A nanobody against a Magnetospirillum STAS domain

This site on a STAS domain-containing protein from Magnetospirillum posed a problem of mixed chemistry. It was largely helical, with leucines lying among hydroxyl groups and charged side chains, so a nanobody had to cover greasy surface without stranding the polar groups beside it. Every structure and binding effect described here was inferred by computation, and none was measured.

Target sequence: MQYKVQNDGNIALVVLEGQLDFSANDTFEKLLDTLKSSKPAKLVFDLSGLTTIDSVGLGLLYIASEDLQGVPVVLRNPQGYVARLLDLTDASKMFQIERM

Starting nanobody: QVQLVESGGGLVQAGDSLRLSCAASGRTESIGVMGWFRQAPGKERERVASIFTDGLWIDYADSVKGRFTISRDNAKRTLYLQMNTLKPEDTAVYYCAALARTGSLYWGQGTQVTVSS

Co-folded model of the target and the binder:
């Protein structure tokens, strides 16, 4: 998994690419440290480059929302398998899902 | 390439229990997520419960949490829904769904559950 953090004012836009699964755990932990230090008012994960997600990956997104208490977390532009997985697991009850 | 067949539905009284089964056949090794959905007459299909096939994550709709239990027998390729303390509002056709890592989404033909008061 690779990521880029793009700040737009007080909004952190995180562009994710590749596979959000157990192998991403160390990379995601470093990402969270960066996000906690920047203290954004809103966090957006752009999922347009994400090819797969599993139970560990979904759990990592949940950890991000807990670690950044009170910060809205938005999942943007999931594609293909990732989009269907988010629908099948009803992730919208935990996250705002945007399609643009 | 994947076939899903539900069974175990029926007519029961409020407060009763039922166990639904969903037998999966075909090329099931690519399935990453399975779930139960239901559709009552005149209503949209709603999610009841979801499970990852790795066994690490399970989630329920609020309306069934604490009463229903989803489980899977990997060896038998069978998904279960144990439904306890059934209520008339649980009356619906229950569908099994499976999502392959290829992106293909498969549905069973459904099994009727009717709960009389």
């Amino acid at each position: 998994m690779q990521y880029k953090v793009q700040n737009d004012g007080n909004i952190a836009l995180v562009v994710l690419e590749g596979q959000l699964d157990f192998s991403a755990n160390d990379t995601f932990e470093k990402l969270l440290d960066t996000l906690k230090s920047s203290k954004p008012a809103k966090l957006v994960f752009d999922l347009s480059g994400l090819t797969t997600i599993d139970s560990v990956g979904l759990g990592l997104l949940y950890i991000a929302s807990e670690d950044l208490q009170g910060v809205p977390v938005v999942l943007r532009n999931p594609q293909g398998y990732v989009a269907r997985l988010l629908d099948l697991t009803d992730a919208s009850k935990m996250f705002q899902i945007e399609r643009m | 390439q994947v076939q899903l067949v539900e069974s175990g539905g029926g007519l029961v009284q409020a407060g009763d229990s039922l166990r639904l089964s969903c037998a999966a056949s075909g090329r099931t090794e690519s399935i990453g997520v399975m779930g139960w959905f239901r559709q009552a007459p005149g209503k949209e299909r709603e999610r009841v419960a979801s499970i990852f096939t790795d066994g690490l994550w399970i989630d329920y709709a609020d309306s069934v949490k604490g009463r229903f239990t989803i489980s899977r027998d990997n060896a038998k390729r069978t998904l279960y829904l144990q439904m306890n303390t059934l209520k008339p509002e649980d009356t619906a056709v229950y569908y099994c769904a499976a999502l392959a890592r290829t992106g293909s989404l498969y549905w069973g033909q459904g099994t009727q559950v009717t709960v009389s008061s």

Numbering runs sequentially along each chain, with no antibody scheme. Each variant was compared with the reference, the best design up to that point.

Mutating Phe52 to Gln and Asp59 to Tyr together, both in CDR2, was predicted to weaken binding. Phe52 had lain against the target's Asp54, Ser55, Leu58, Leu85 and Thr89, while Asp59 had formed a salt bridge with its Lys93. The variant could not be placed reliably, and either the lost ring or the lost charge could have been responsible.

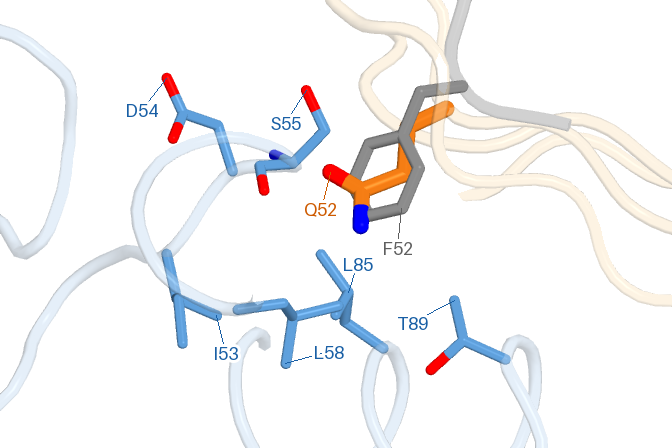
Phe52 to Gln near the target's Leu58, Leu85 and Thr89, with the old side chain gray, the new one orange and target residues blue. In every panel, a dashed line is a polar contact in that particular model; only those that persist from model to model count as bonds in the text.

Gly32 to Ala, in CDR1, gave a poorer predicted binder. Both residues only grazed the target's Tyr81. Some packing was gained elsewhere, but the binder's Asp59 now lay near the like-charged target Asp90. The methyl group apparently offered little in return for that shift.

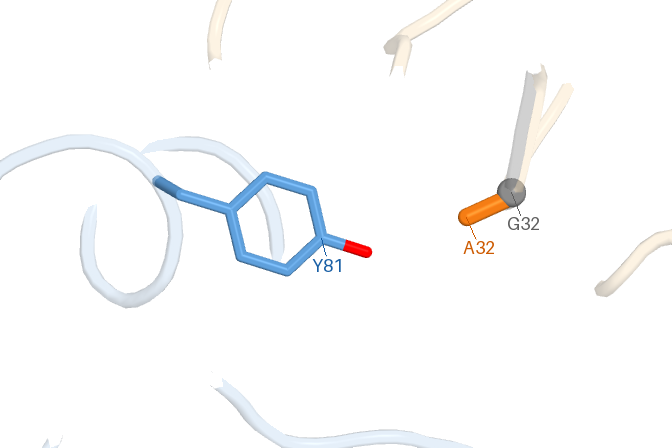
Gly32 to Ala beside the target's Tyr81.

Asp59 to Tyr on its own was predicted to be deleterious. A neutral ring could not reproduce the salt bridge to the target's Lys93, and no dependable complex emerged. This mutation was therefore enough to do harm, leaving the effect of Gln52 unresolved.

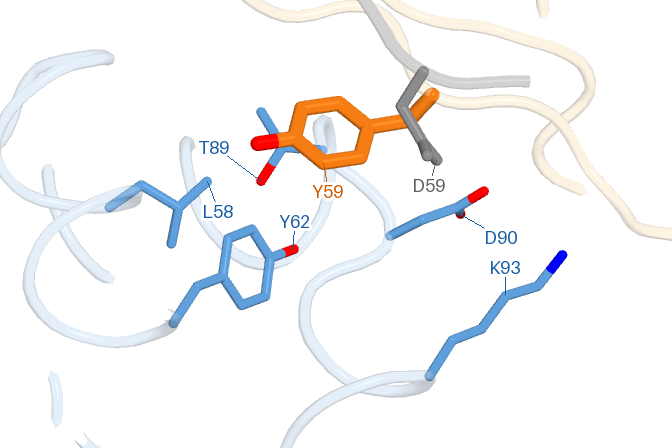
Asp59 to Tyr near the target's Asp90 and Lys93.

In CDR3, Arg101 to Pro was predicted to be about neutral. Arginine had rested against the target's Tyr81, which proline hardly reached, suggesting that neither this contact nor the charge mattered much. Arg101 stayed.

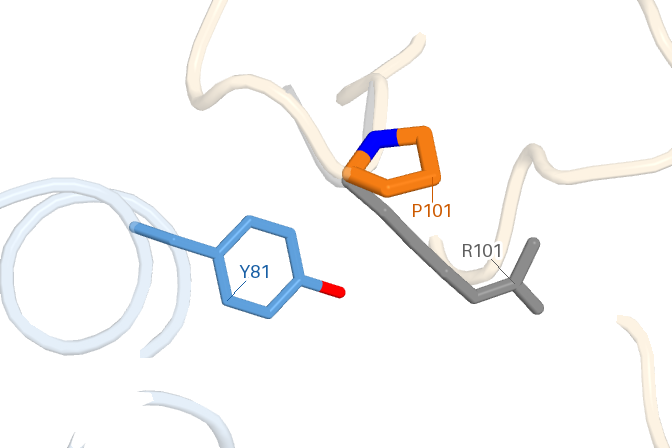
Arg101 to Pro beside the target's Tyr81.

Gly32 to Thr left predicted binding essentially unchanged. Threonine packed against the target's Tyr81 and hydrogen-bonded to it, but the binder's Arg101 lost its contact with that ring, and the salt bridge to target Lys93 passed from the binder's Asp59 to its Asp62. Gains and losses may have cancelled, and the mutation was not kept.

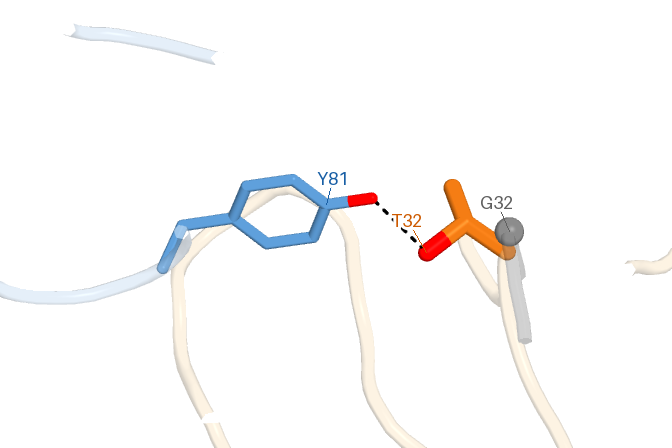
Gly32 to Thr beside the target's Tyr81.

With Leu99 mutated to Val in CDR3, the nanobody was less likely to bind, by the model. Leucine had spanned the target's Tyr81, Arg84, Leu85 and Leu88. Valine is just as apolar but shorter, and probably could not bridge that stretch of helix. Its binding arrangement remained uncertain.

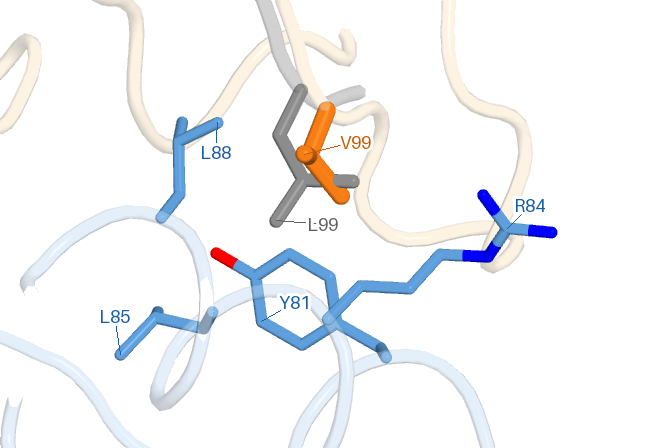
Leu99 to Val facing the target's Tyr81, Arg84, Leu85 and Leu88.

Gly103 to Phe, also in CDR3, was predicted to diminish binding sharply. The glycine backbone had hydrogen-bonded to the target's Arg84, whereas the variant found no convincing placement. Glycine permits close approach and unusual backbone angles, and a bulky ring could have prevented either.

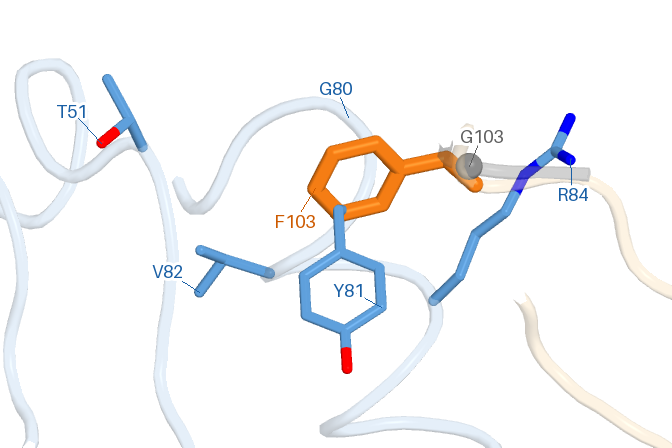
Gly103 to Phe, overlaid on the earlier design's pose, near the target's Gly80, Tyr81 and Arg84.

Ala100 to Val produced a much poorer predicted binder, with no trustworthy pose. This CDR3 alanine had only brushed the target's Tyr81, so contacts did not explain the loss. A branched side chain may have distorted the loop.

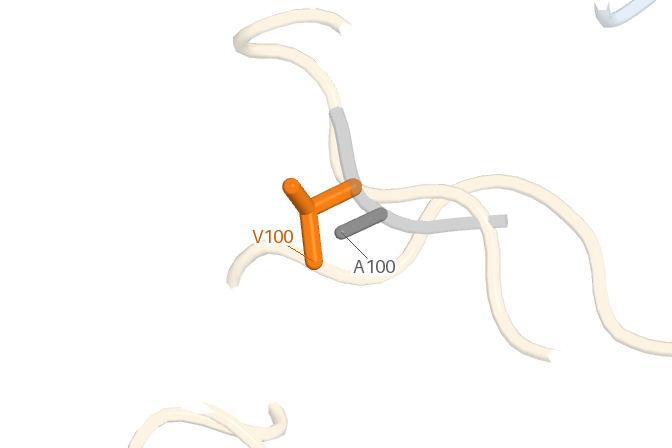
Ala100 to Val, with no target residue close enough to be drawn.

The pair Val33 to Leu in CDR1 and Ser50 to Asn in CDR2 was predicted to strengthen binding. Leu33 retained valine's contacts with the target's Leu85 and Leu88 and extended to Thr89. Asn50 preserved serine's hydrogen bond to the target's Leu88 backbone and also met Thr89, which the binder's Phe52 relinquished. The longer side chains seemed to fill this region better, though their contributions could not be separated. Both entered the new reference.

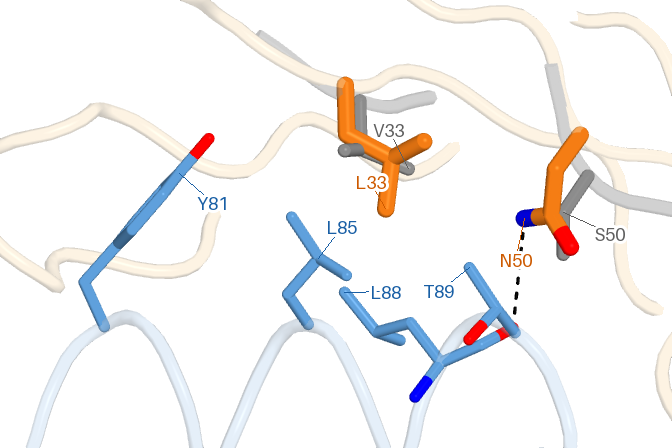
Val33 to Leu and Ser50 to Asn against the target's Leu85, Leu88 and Thr89.

Lengthening the binder's CDR2 Asp54 to Glu was predicted to weaken binding. Aspartate had hydrogen-bonded to the target's Ser55, despite lying near the target's own Asp54. Glutamate kept the charge but held no stable contact, suggesting that the bond depended on side-chain length.

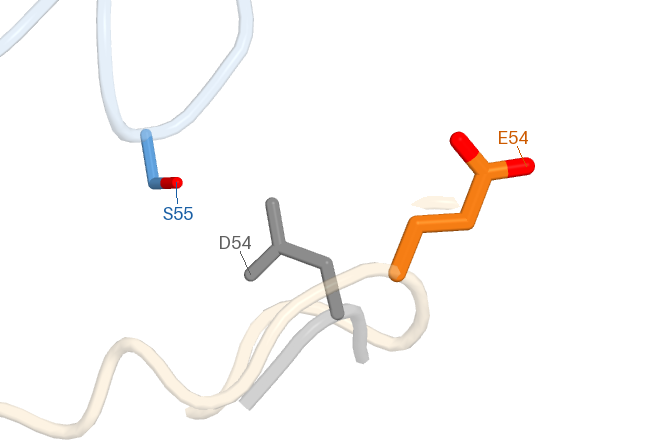
The binder's Asp54 to Glu beside the target's Ser55.

Gly103 to Arg was predicted to be strongly deleterious. The complex became ill-defined, leaving no evidence of the backbone bond to the target's Arg84. Charge repulsion was possible, but the uncharged phenylalanine had fared similarly, which pointed to bulk or backbone shape.

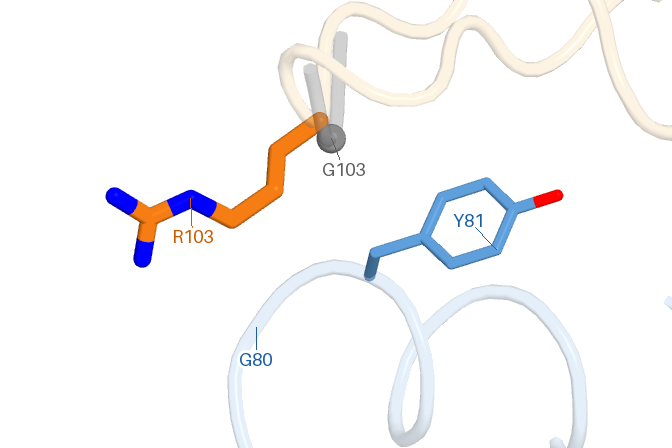
Gly103 to Arg near the target's Gly80 and Tyr81.

Gly103 to His made the nanobody far less likely to bind, by the model. A smaller, polar ring also gave no credible pose in place of glycine's approach to target Arg84, so the kind of side chain seemed to matter little.

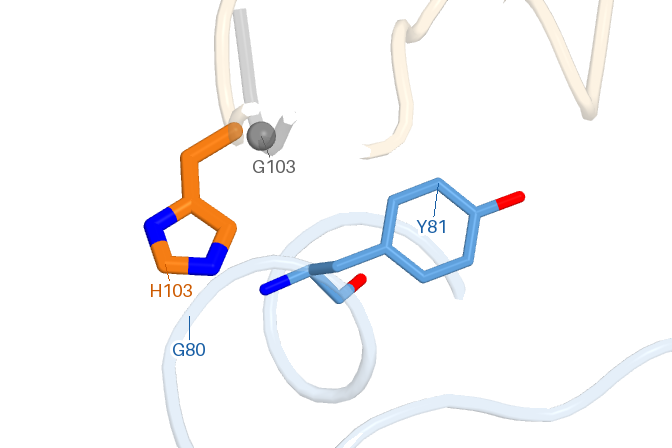
Gly103 to His near the target's Gly80 and Tyr81.

Gly32 to Ser yielded a better predicted binder and became the reference. Serine turned a glancing contact with the target's Tyr81 into packing and a hydrogen bond, although the binder's framework Arg47 lost its salt bridge to target Asp90. Serine may have supplied the hydroxyl that alanine lacked without threonine's extra bulk, but those had been tried on an earlier reference.

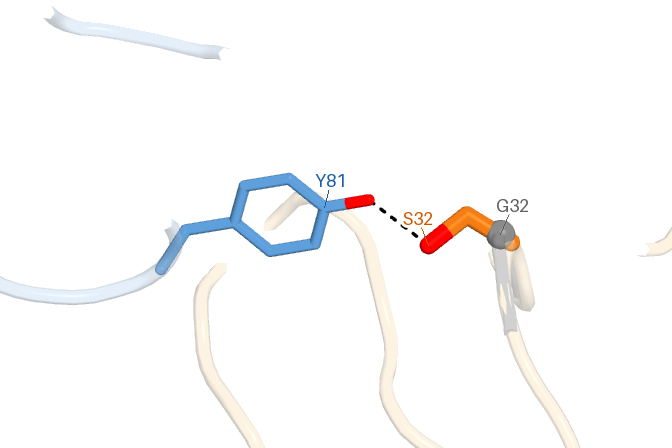
Gly32 to Ser beside the target's Tyr81.

Leu99 to Tyr was predicted to weaken binding greatly. Tyrosine touched the same target residues as leucine and added a hydrogen bond to the Tyr81 backbone. However, the binder's Leu33 came away from target Leu85, and its Trp107 from Leu88. The ring probably propped the surfaces apart; taken with valine, this suggested a space suited to leucine's size.

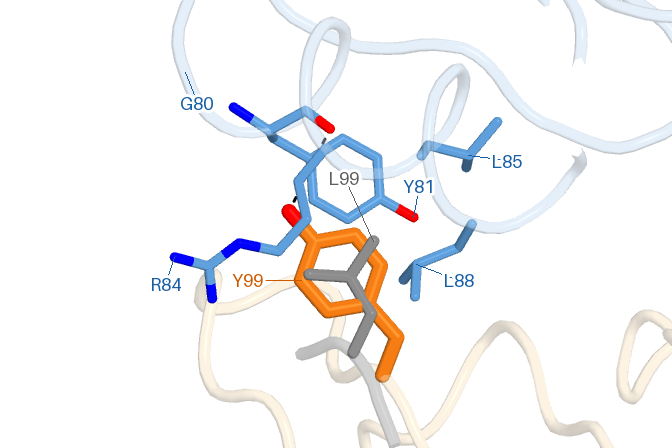
Leu99 to Tyr facing the target's Tyr81, Arg84, Leu85 and Leu88.

Gly103 to Arg, now on the reference carrying Ser32, again gave a far poorer predicted binder. Glycine's backbone bond to target Arg84 once more gave way to an unresolved complex, so the change in CDR1 had evidently not relieved the constraint.

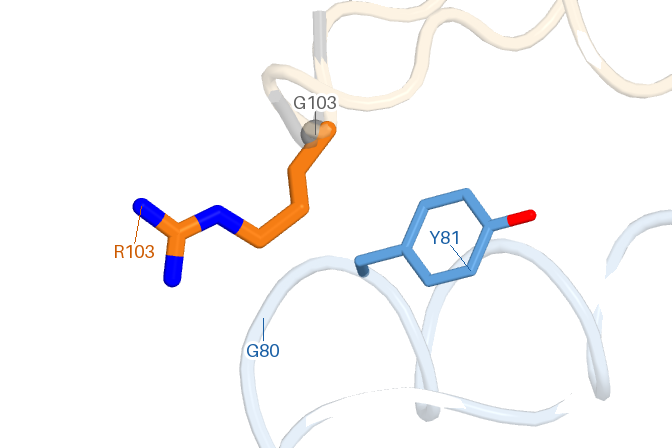
Gly103 to Arg, overlaid on the earlier design's pose, near the target's Gly80 and Tyr81.

Shortening the binder's Asp54 to Ser was predicted to diminish binding. It removed the like charge near target Asp54, but the hydrogen bond to target Ser55 dwindled to a faint contact, and the binder's Leu33 left target Leu85. As with glutamate, losing that bond appeared to be costly.

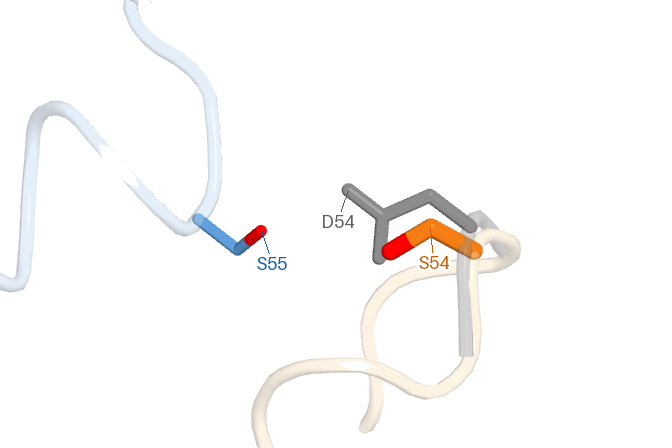
The binder's Asp54 to Ser beside the target's Ser55.

Ser32 to Phe was predicted to be highly deleterious. It removed the hydroxyl bonded to the target's Tyr81, and no well-defined complex formed in the model. There was probably too little room in CDR1 for a ring.

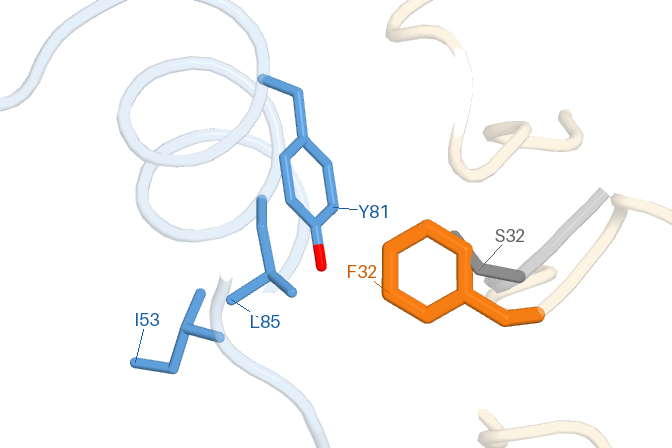
Ser32 to Phe near the target's Ile53, Tyr81 and Leu85.

Leu105 to Asp, in CDR3, was predicted to boost binding and was adopted as the reference. Leucine had packed against the target's Leu88, whereas aspartate formed a salt bridge with its Arg84. That pairing apparently outweighed the lost packing, including that of the binder's Leu33 on target Leu85. The Gly103 backbone bond to Arg84 also disappeared, hinting that glycine had mattered more for space or loop shape.

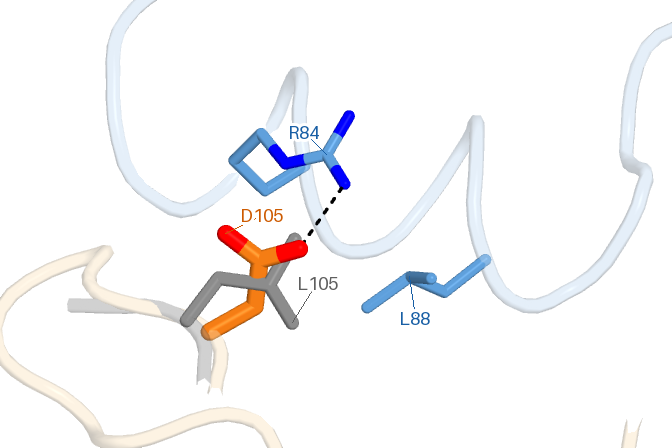
Leu105 to Asp near the target's Arg84 and Leu88.

Leu33 to Gln left the nanobody much less likely to bind, by the model. Leucine had covered the target's Leu88 and Thr89, but glutamine scarcely reached Leu88. An amide presumably suited this apolar surface poorly, and the restored salt bridge from the binder's Arg47 to target Asp90 did not compensate.

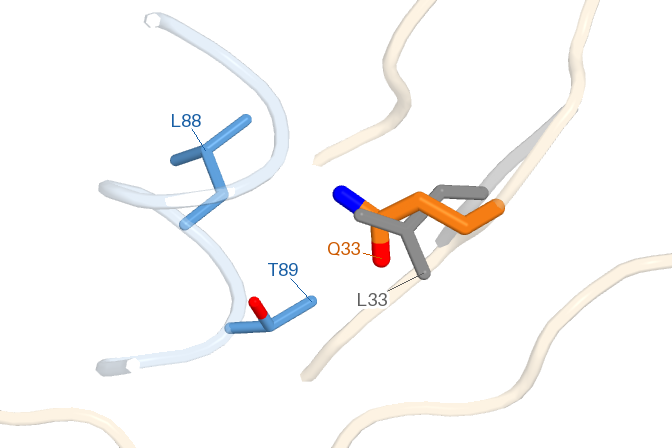
Leu33 to Gln near the target's Leu88 and Thr89.

The best design overall carried Gly32 to Ser, Val33 to Leu, Ser50 to Asn and Leu105 to Asp. It was a far better predicted binder than the starting nanobody, with a confidently modelled interface.

Final nanobody: QVQLVESGGGLVQAGDSLRLSCAASGRTESISLMGWFRQAPGKERERVANIFTDGLWIDYADSVKGRFTISRDNAKRTLYLQMNTLKPEDTAVYYCAALARTGSDYWGQGTQVTVSS

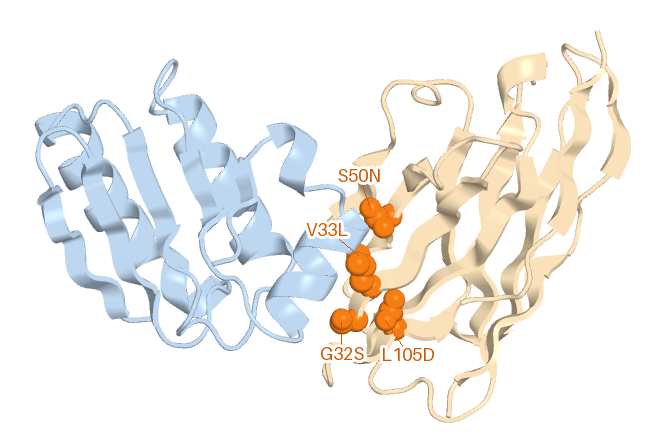
The final complex, with the target pale blue, the binder pale orange and side chains that differ from the start as orange spheres.

The predictions favored a closely fitted apolar center. The binder's Leu33, Leu99 and framework Phe37 and Trp107 gathered around the target's Leu88, while its Phe52 and Trp57 covered target Ser55 and Leu58. Leucine was preferred at binder position 99 over a shorter or an aromatic residue, and at 33 over glutamine.

Around that center, they favored short polar side chains on the binder: Ser32 for the target's Tyr81, Asp54 for its Ser55, Asp105 for its Arg84, and Asn50, tested only alongside Leu33, for its Leu88 backbone. They argued against a ring at binder position 32, tyrosine at 59, and added bulk at Ala100 or Gly103, even where a swap looked modest.